Changes to a minibinder against a Prevotella DUF4878 domain-containing protein

The target is a DUF4878 domain-containing protein from Prevotella.

Target sequence: MKQLLYALFLAVLLLSSCSRKKETDHGAVAAEAAKHYYENLISGKYKLFLEGMNLPDKLPRSYESQMLKNFEVFIKRQEKEHKGIRQVSVHSAQFRAKDSTANAYLLLHYGDSTTEQVVVPMLKKRGLWYMR

Starting binder: HHPKSKKQKELEKKILIFAILLQLYYLYLVALRNETLEKREKAIDEGEDGAEEVEKYEKIIEIIDFLEIEYLIIFFIILKIVDYIENQ

Predicted structure:
């Protein structure tokens, strides 16, 4: 009797382990998106970085051009001060299910062997993560 | 080694039936949890528009998780009852 109950219990646990769905790690997904946006930034793909921001669909060309110039100035400043941003990595993330937002904590790895942590606030919109 | 009495055989049969029903209940909880989680994931994709639904599904998952804990407790009680009966 006791061995039959153990066998039944183990069989059910094994079956449920194969059937149980796991949550998406939404914080990790948001942080990976933020990392990819920053990879575009450090690669000089400034328009792709801008498209990762939560901005209106139509921007005046003068405003877009100014933003692209600001990104270039920022990157050139990092080249002068820290020998550039060589790599971006994910440190951690905090997901907030209540409003589908996250804080992505990225590490900027500089050419001078120093690192800086940056916080990238993220918002999920139409199934995609954007910087906000 | 004493032969099992008719009363002991009937009691063991009742316990086995209850244990089987309890296992079916647990499998139902797992299935319900999977469905609820999938609905929560879809609501998260809606962003702010899905926020109320996300909260609803999170509460349902908490209840299911509590019931799964109660399932484990009830199953261990059954094992103790069977152990007591078999040591008589």
């Amino acid at each position: 009797m006791k061995q039959l109950l153990y066998a039944l219990f183990l069989a059910v646990l094994l079956l449920s382990s194969c059937s149980r769905k796991k949550e998406t790690d939404h914080g990790a997904v948001a942080a990976e998106a933020a990392k990819h946006y920053y990879e575009n930034l450090i690669s000089g793909k400034y328009k792709l970085f801008l498209e990762g921001m939560n901005l209106p669909d139509k921007l005046p060309r003068s405003y877009e051009s100014q933003m692209l110039k600001n990104f270039e100035v920022f990157i050139k400043r990092q080249e002068k001060e820290h020998k550039g941003i060589r790599q971006v990595s994910v440190h951690s993330a905090q997901f907030r299910a209540k409003d589908s937002t996250a804080n992505a904590y990225l590490l900027l790895h500089y050419g001078d062997s120093t690192t800086e942590q940056v916080v990238v606030p993220m918002l999920k919109k139409r199934g995609l993560w954007y910087m906000r | 080694h004493h032969p099992k009495s008719k009363k002991q055989k009937e009691l063991e049969k009742k316990i086995l039936i209850f244990a089987i029903l309890l296992q079916l209940y647990y499998l139902y909880l797992v299935a319900l949890r999977n469905e609820t989680l999938e609905k929560r994931e879809k609501a998260i994709d809606e962003g702010e528009d899905g926020a109320e639904e996300v909260e609803k599904y999170e509460k349902i998952i908490e209840i299911i998780d509590f019931l799964e804990i109660e399932y484990l407790i009830i199953f261990f009680i059954i094992l103790k009852i069977v152990d007591y009966i078999e040591n008589q």

All structures and binding changes below are a computational model's predictions, not experimental observations.

1. The first variant made the change I44F in the binder's first helix. I44 packed against target H26 and F95, and its backbone hydrogen-bonded to target S100. The variant was less likely to bind, by the model, so the starting design remained the running best. F44 kept the packing but lost the hydrogen bond, perhaps because the bulkier ring displaced the backbone.

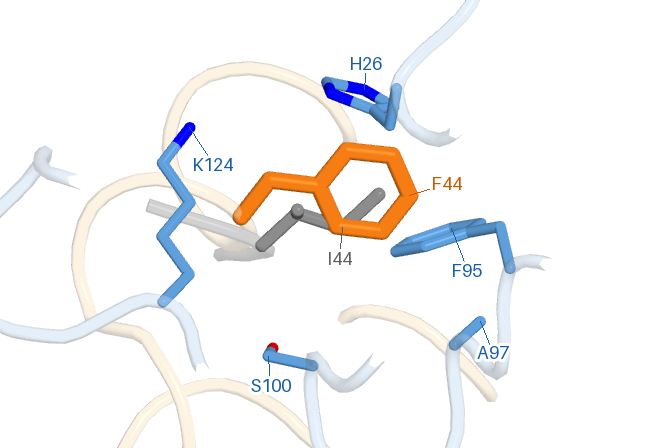
I44F near target H26, F95 and S100, with the old side chain in gray, the new one in orange and target residues in blue. Here and below, any dashes link polar atoms that lie close in one sampled model; the discussion ignores those that don't recur across predictions.

2. Y71R and F75Y came together in the binder's second helix. Y71 had rested on target F9, and F75 on L5 and F9. The model rated this variant more likely to bind, and it became the running best. R71 only grazed F9, while Y75 kept the packing and added a hydrogen bond to the backbone of target L5. Binder Y26 and V30 lost packing on target L13 and S16, respectively. The tyrosine hydroxyl may have helped, but neither change was tested alone.

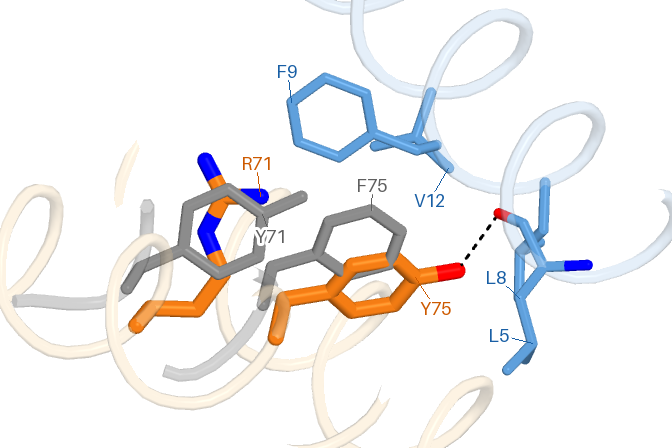
F75Y and Y71R with target L5, L8, F9 and V12.

3. E68R replaced a second-helix glutamate that formed a salt bridge with target R20. Binding became far less likely, by the model, and the variant was dropped. Its placement on the target was too uncertain to read contacts from. The charge reversal presumably turned attraction to R20 into repulsion.

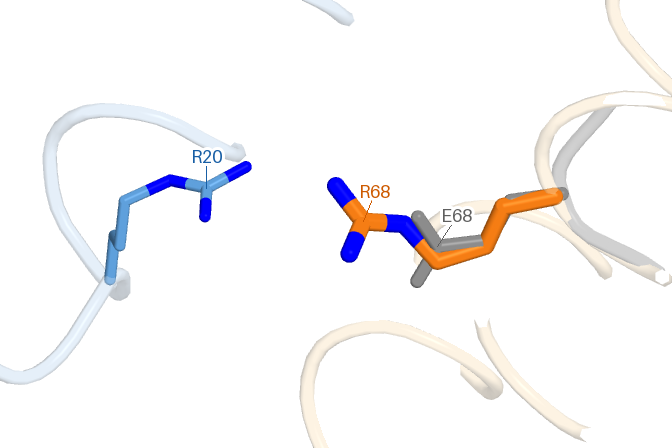
E68R beside target R20.

4. L37A was paired with D45E, both in the first helix. L37 packed on target K21 and E23. D45 formed a salt bridge with target K124, lay against G127, and made backbone hydrogen bonds with R126 and G127. By the model, the pair was much less likely to bind and was discarded. A37 hardly reached E23, and E45 kept only the salt bridge. Target E23 also traded its salt bridge with binder R40 for one with R33. A looser fit against both target loops could explain the drop.

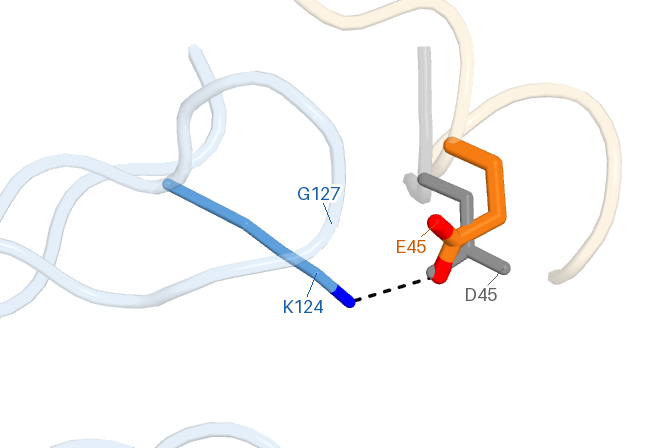
D45E with target K124 and G127.

5. E68Q put a neutral amide in place of the glutamate paired with target R20. This variant was far less likely to bind, by the model, and was not kept. Q68 found no stable partner on the target. Glutamine is about the size of glutamate, so the missing charge was the likely cause.

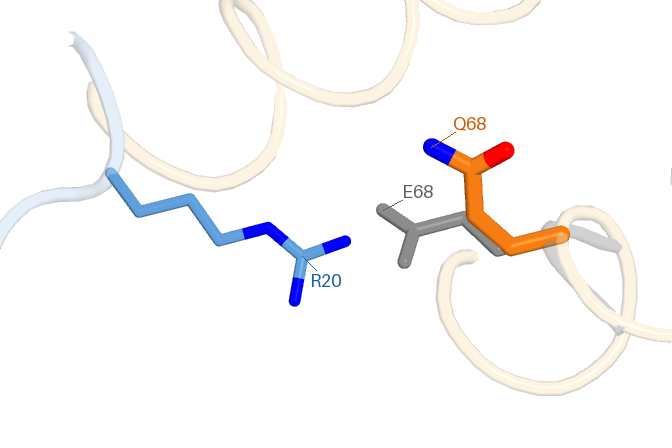
E68Q next to target R20.

6. L79N changed a second-helix leucine that packed on target L5 and Y6. The model judged binding less likely, so the leucine stayed. N79 merely brushed target K2, L5 and Y6, and binder L16 lost its packing on target L4. A small polar side chain probably covered this hydrophobic part of the target helix poorly.

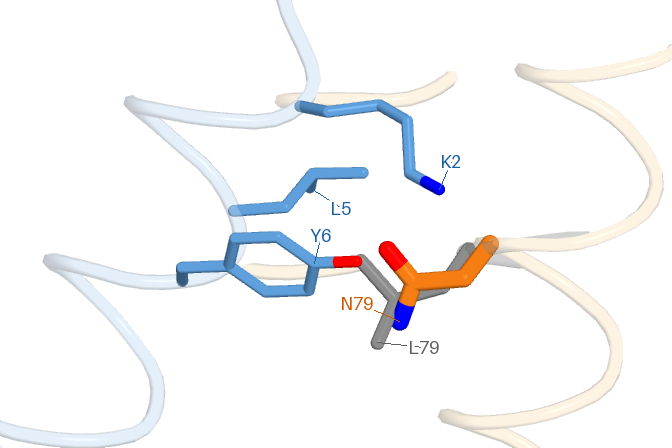
L79N with target K2, L5 and Y6.

7. The next variant combined Q23E and L37I in the first helix. Q23 lay against target L8 and V12, and L37 against K21 and E23. It came out less likely to bind, by the model, and was set aside. Both new residues kept those partners, but binder R40 lost its salt bridge with target E23. That loss, or the cost of placing a charge against hydrophobic residues, may have outweighed the packing that binder N34 and R71 gained on target R20 and F9.

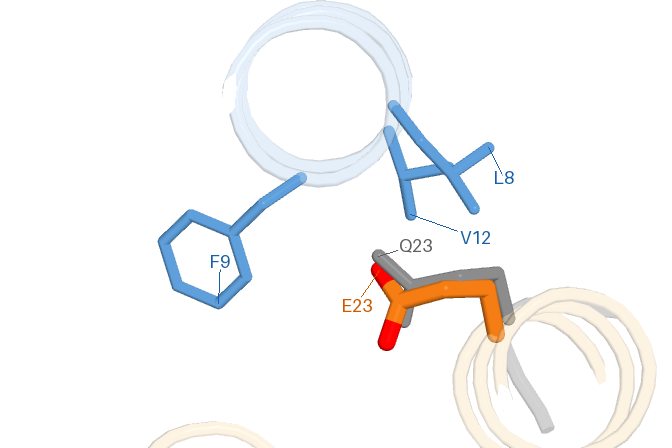
Q23E with target L8, F9 and V12.

8. E41Q in the first helix came with V82L in the second. E41 hydrogen-bonded to target T24 and H26 while sitting near the like-charged E23, and V82 packed on target M1, K2 and L5. The model found the variant much less likely to bind, and neither change was kept. Q41 lost the bond to T24, and L82 lost touch with L5. Binder D45 and E86 also lost hydrogen bonds to the target backbone at G127 and K2. Both ends of the interface seemed disturbed, and either change could have been responsible.

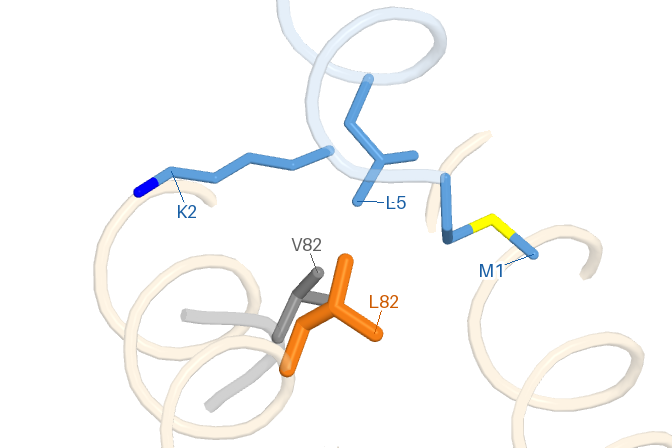
V82L with target M1, K2 and L5.

9. E68V put a short hydrophobic side chain where the binder's glutamate paired with target R20. By the model, binding was far less likely, and the running best stood. V68 made no lasting target contact, and binder Y26 and V30 lost their hold on R20 as well. Arginine, glutamine and valine had all fared badly here, suggesting that the negative charge mattered and may have helped position R20 for other partners.

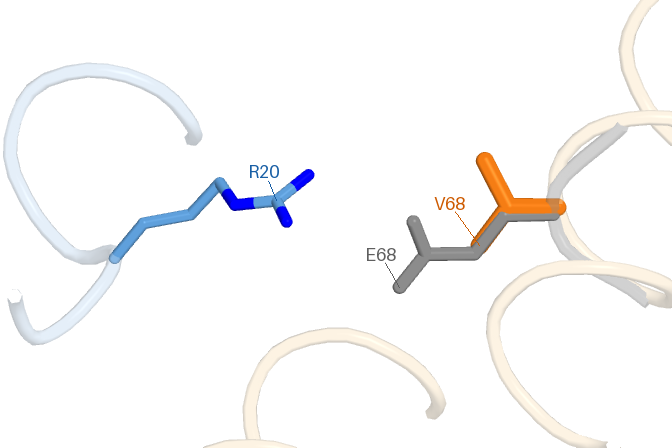
E68V beside target R20.

10. E41R and Y75N were made together. Binder E41 hydrogen-bonded to target T24 and H26, while Y75 packed on L5 and F9 and hydrogen-bonded to the L5 backbone. The result was less likely to bind, by the model, and was dropped. R41 had no consistent target contact, and N75 kept only F9. Binder Y26 let go of target V12 and S16, although Q23 and V30 gained packing along that helix. The lost hydrogen bonds and aromatic packing probably hurt, but the effects could not be separated.

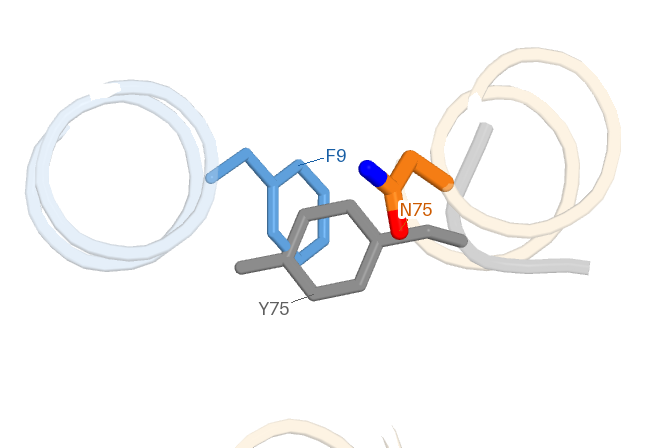
Y75N near target F9, with the old binder laid onto the new pose.

11. I20V shortened a first-helix residue that only skimmed target L8. The model rated the variant about as likely to bind as the running best, which stayed in place. V20 skimmed L8 too, so the extra methyl group of isoleucine apparently contributed little.

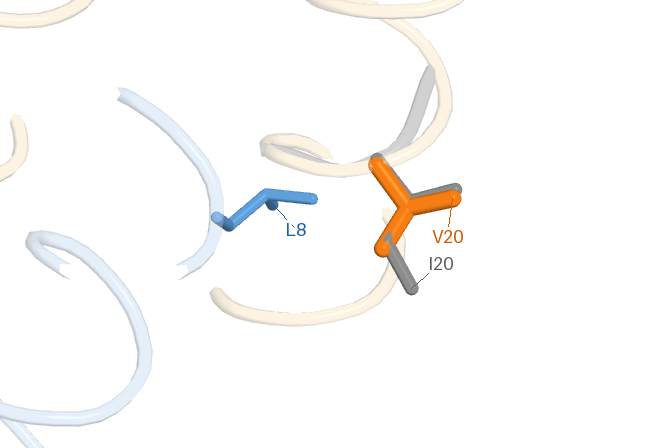
I20V near target L8.

12. R33E reversed the charge of a first-helix arginine that sat close to the similarly positive target R20. The model called this less likely to bind, so R33 was retained. E33 did form a salt bridge with R20, while binder L37 lost its packing on target K21. The contacts do not clearly explain the outcome, though a second acid may have offered little to an arginine already paired with binder E68.

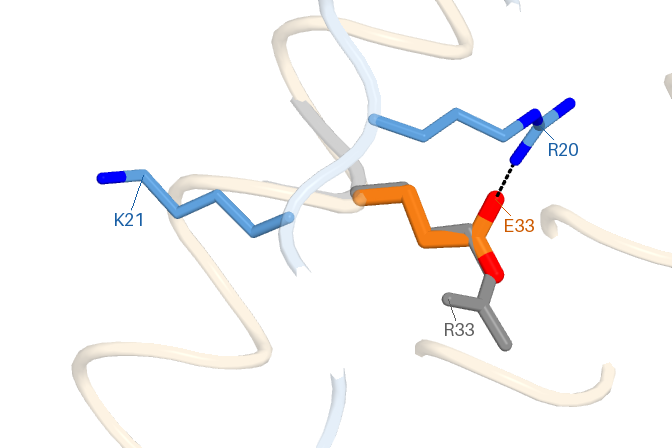
R33E with target R20 and K21.

13. L16K and Y26K placed two lysines in the first helix. L16 had packed on target L4, while Y26 packed on V12 and S16 and hydrogen-bonded to S16 and R20. This variant was far less likely to bind, by the model, and was discarded. No reliable pose emerged. Positive charges would plausibly suit neither the hydrophobic target helix nor the neighborhood of R20, but neither lysine was tested alone.

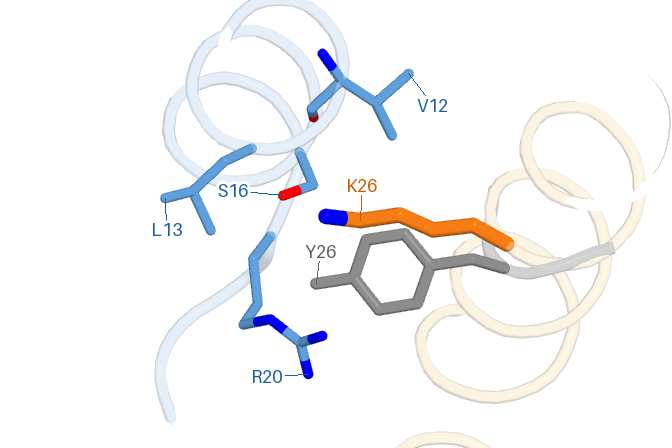
Y26K with target V12, L13, S16 and R20, with the variant laid onto the earlier design's pose.

14. L37A was now made by itself, trimming the binder leucine that packed on target K21 and E23. Binding was less likely, by the model, and the change was not kept. A37 had no steady target contact, and target E23 again switched from binder R40 to R33. Alanine was probably too short to support this loop. The drop was smaller than in variant 4, suggesting that D45E had added a cost there.

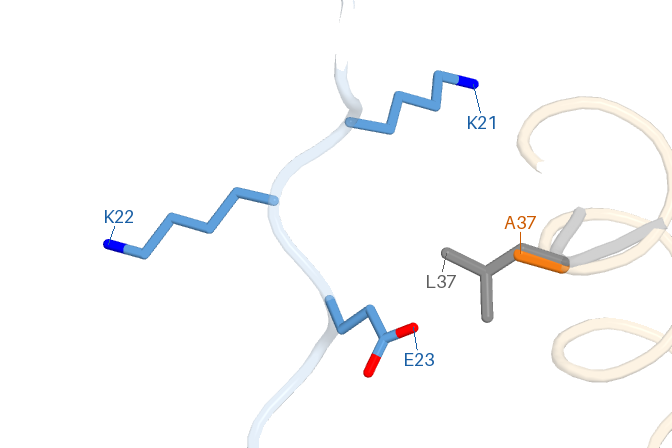
L37A with target K21, K22 and E23.

15. E58R reversed the charge of a second-helix residue that only brushed target A97. By the model, the variant was more likely to bind, and it became the running best. R58 made no persistent target contact, so the contacts do not explain the gain. Longer-range electrostatics or an effect within the binder are possibilities.

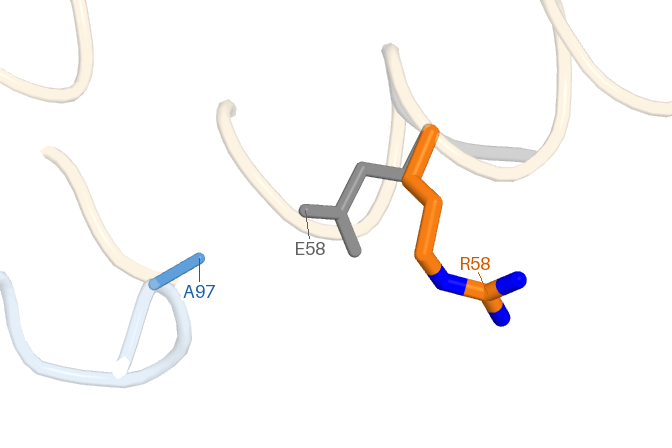
E58R near target A97.

16. E38V replaced a first-helix glutamate that both packed on target K21 and formed a salt bridge with it. The model scored the variant as less likely to bind, leaving the running best unchanged. V38 kept the packing but could not pair with the lysine's charge, which probably accounted for the loss.

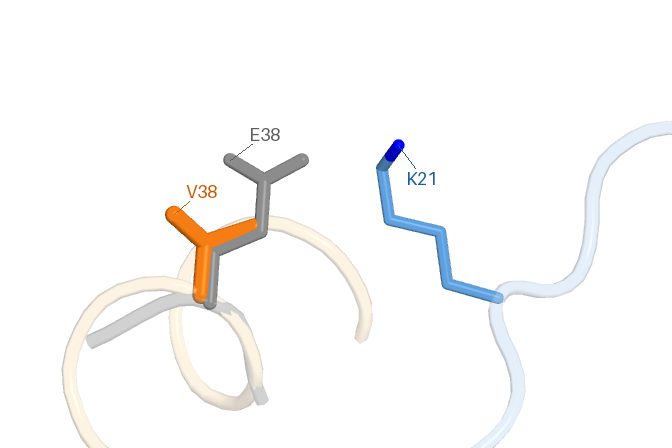
E38V beside target K21.

The best design overall was variant 15, carrying E58R, Y71R and F75Y. It was more likely to bind than the starting design, by the model, and its interface was predicted with confidence.

Final binder: HHPKSKKQKELEKKILIFAILLQLYYLYLVALRNETLEKREKAIDEGEDGAEEVEKYRKIIEIIDFLEIERLIIYFIILKIVDYIENQ

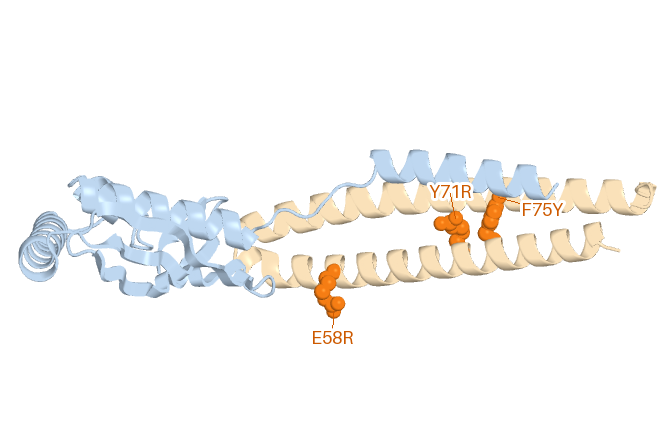
The final complex, with the target in pale blue, the binder in pale orange and side chains that differ from the start as orange spheres.

On this target, the predictions favor hydrophobic and aromatic cover along the N-terminal helix. Leucine at binder position 79 suited target L5 and Y6 better than asparagine did. L16, Y26, Y75 and V82 also lined this region, with the tyrosines adding hydrogen bonds, although changes at those positions were only tested in pairs.

At the following target loop, the predictions favor glutamate at binder 68 for R20 above all, then glutamate at 38 for K21 and leucine at 37 for packing. Farther along, they favor I44 against target H26 and F95 and, less certainly, E41 for T24 and H26 and the short acid D45 for K124 and its adjoining loop. Arginine was preferred to glutamate at binder 33 and 58, for reasons the contacts left unclear.

The predictions argue against removing the acids that face target R20 and K21, putting polar or charged groups in place of hydrophobic packing, shrinking binder 37 or enlarging 44 to an aromatic ring. An extra salt bridge did not by itself guarantee better predicted binding.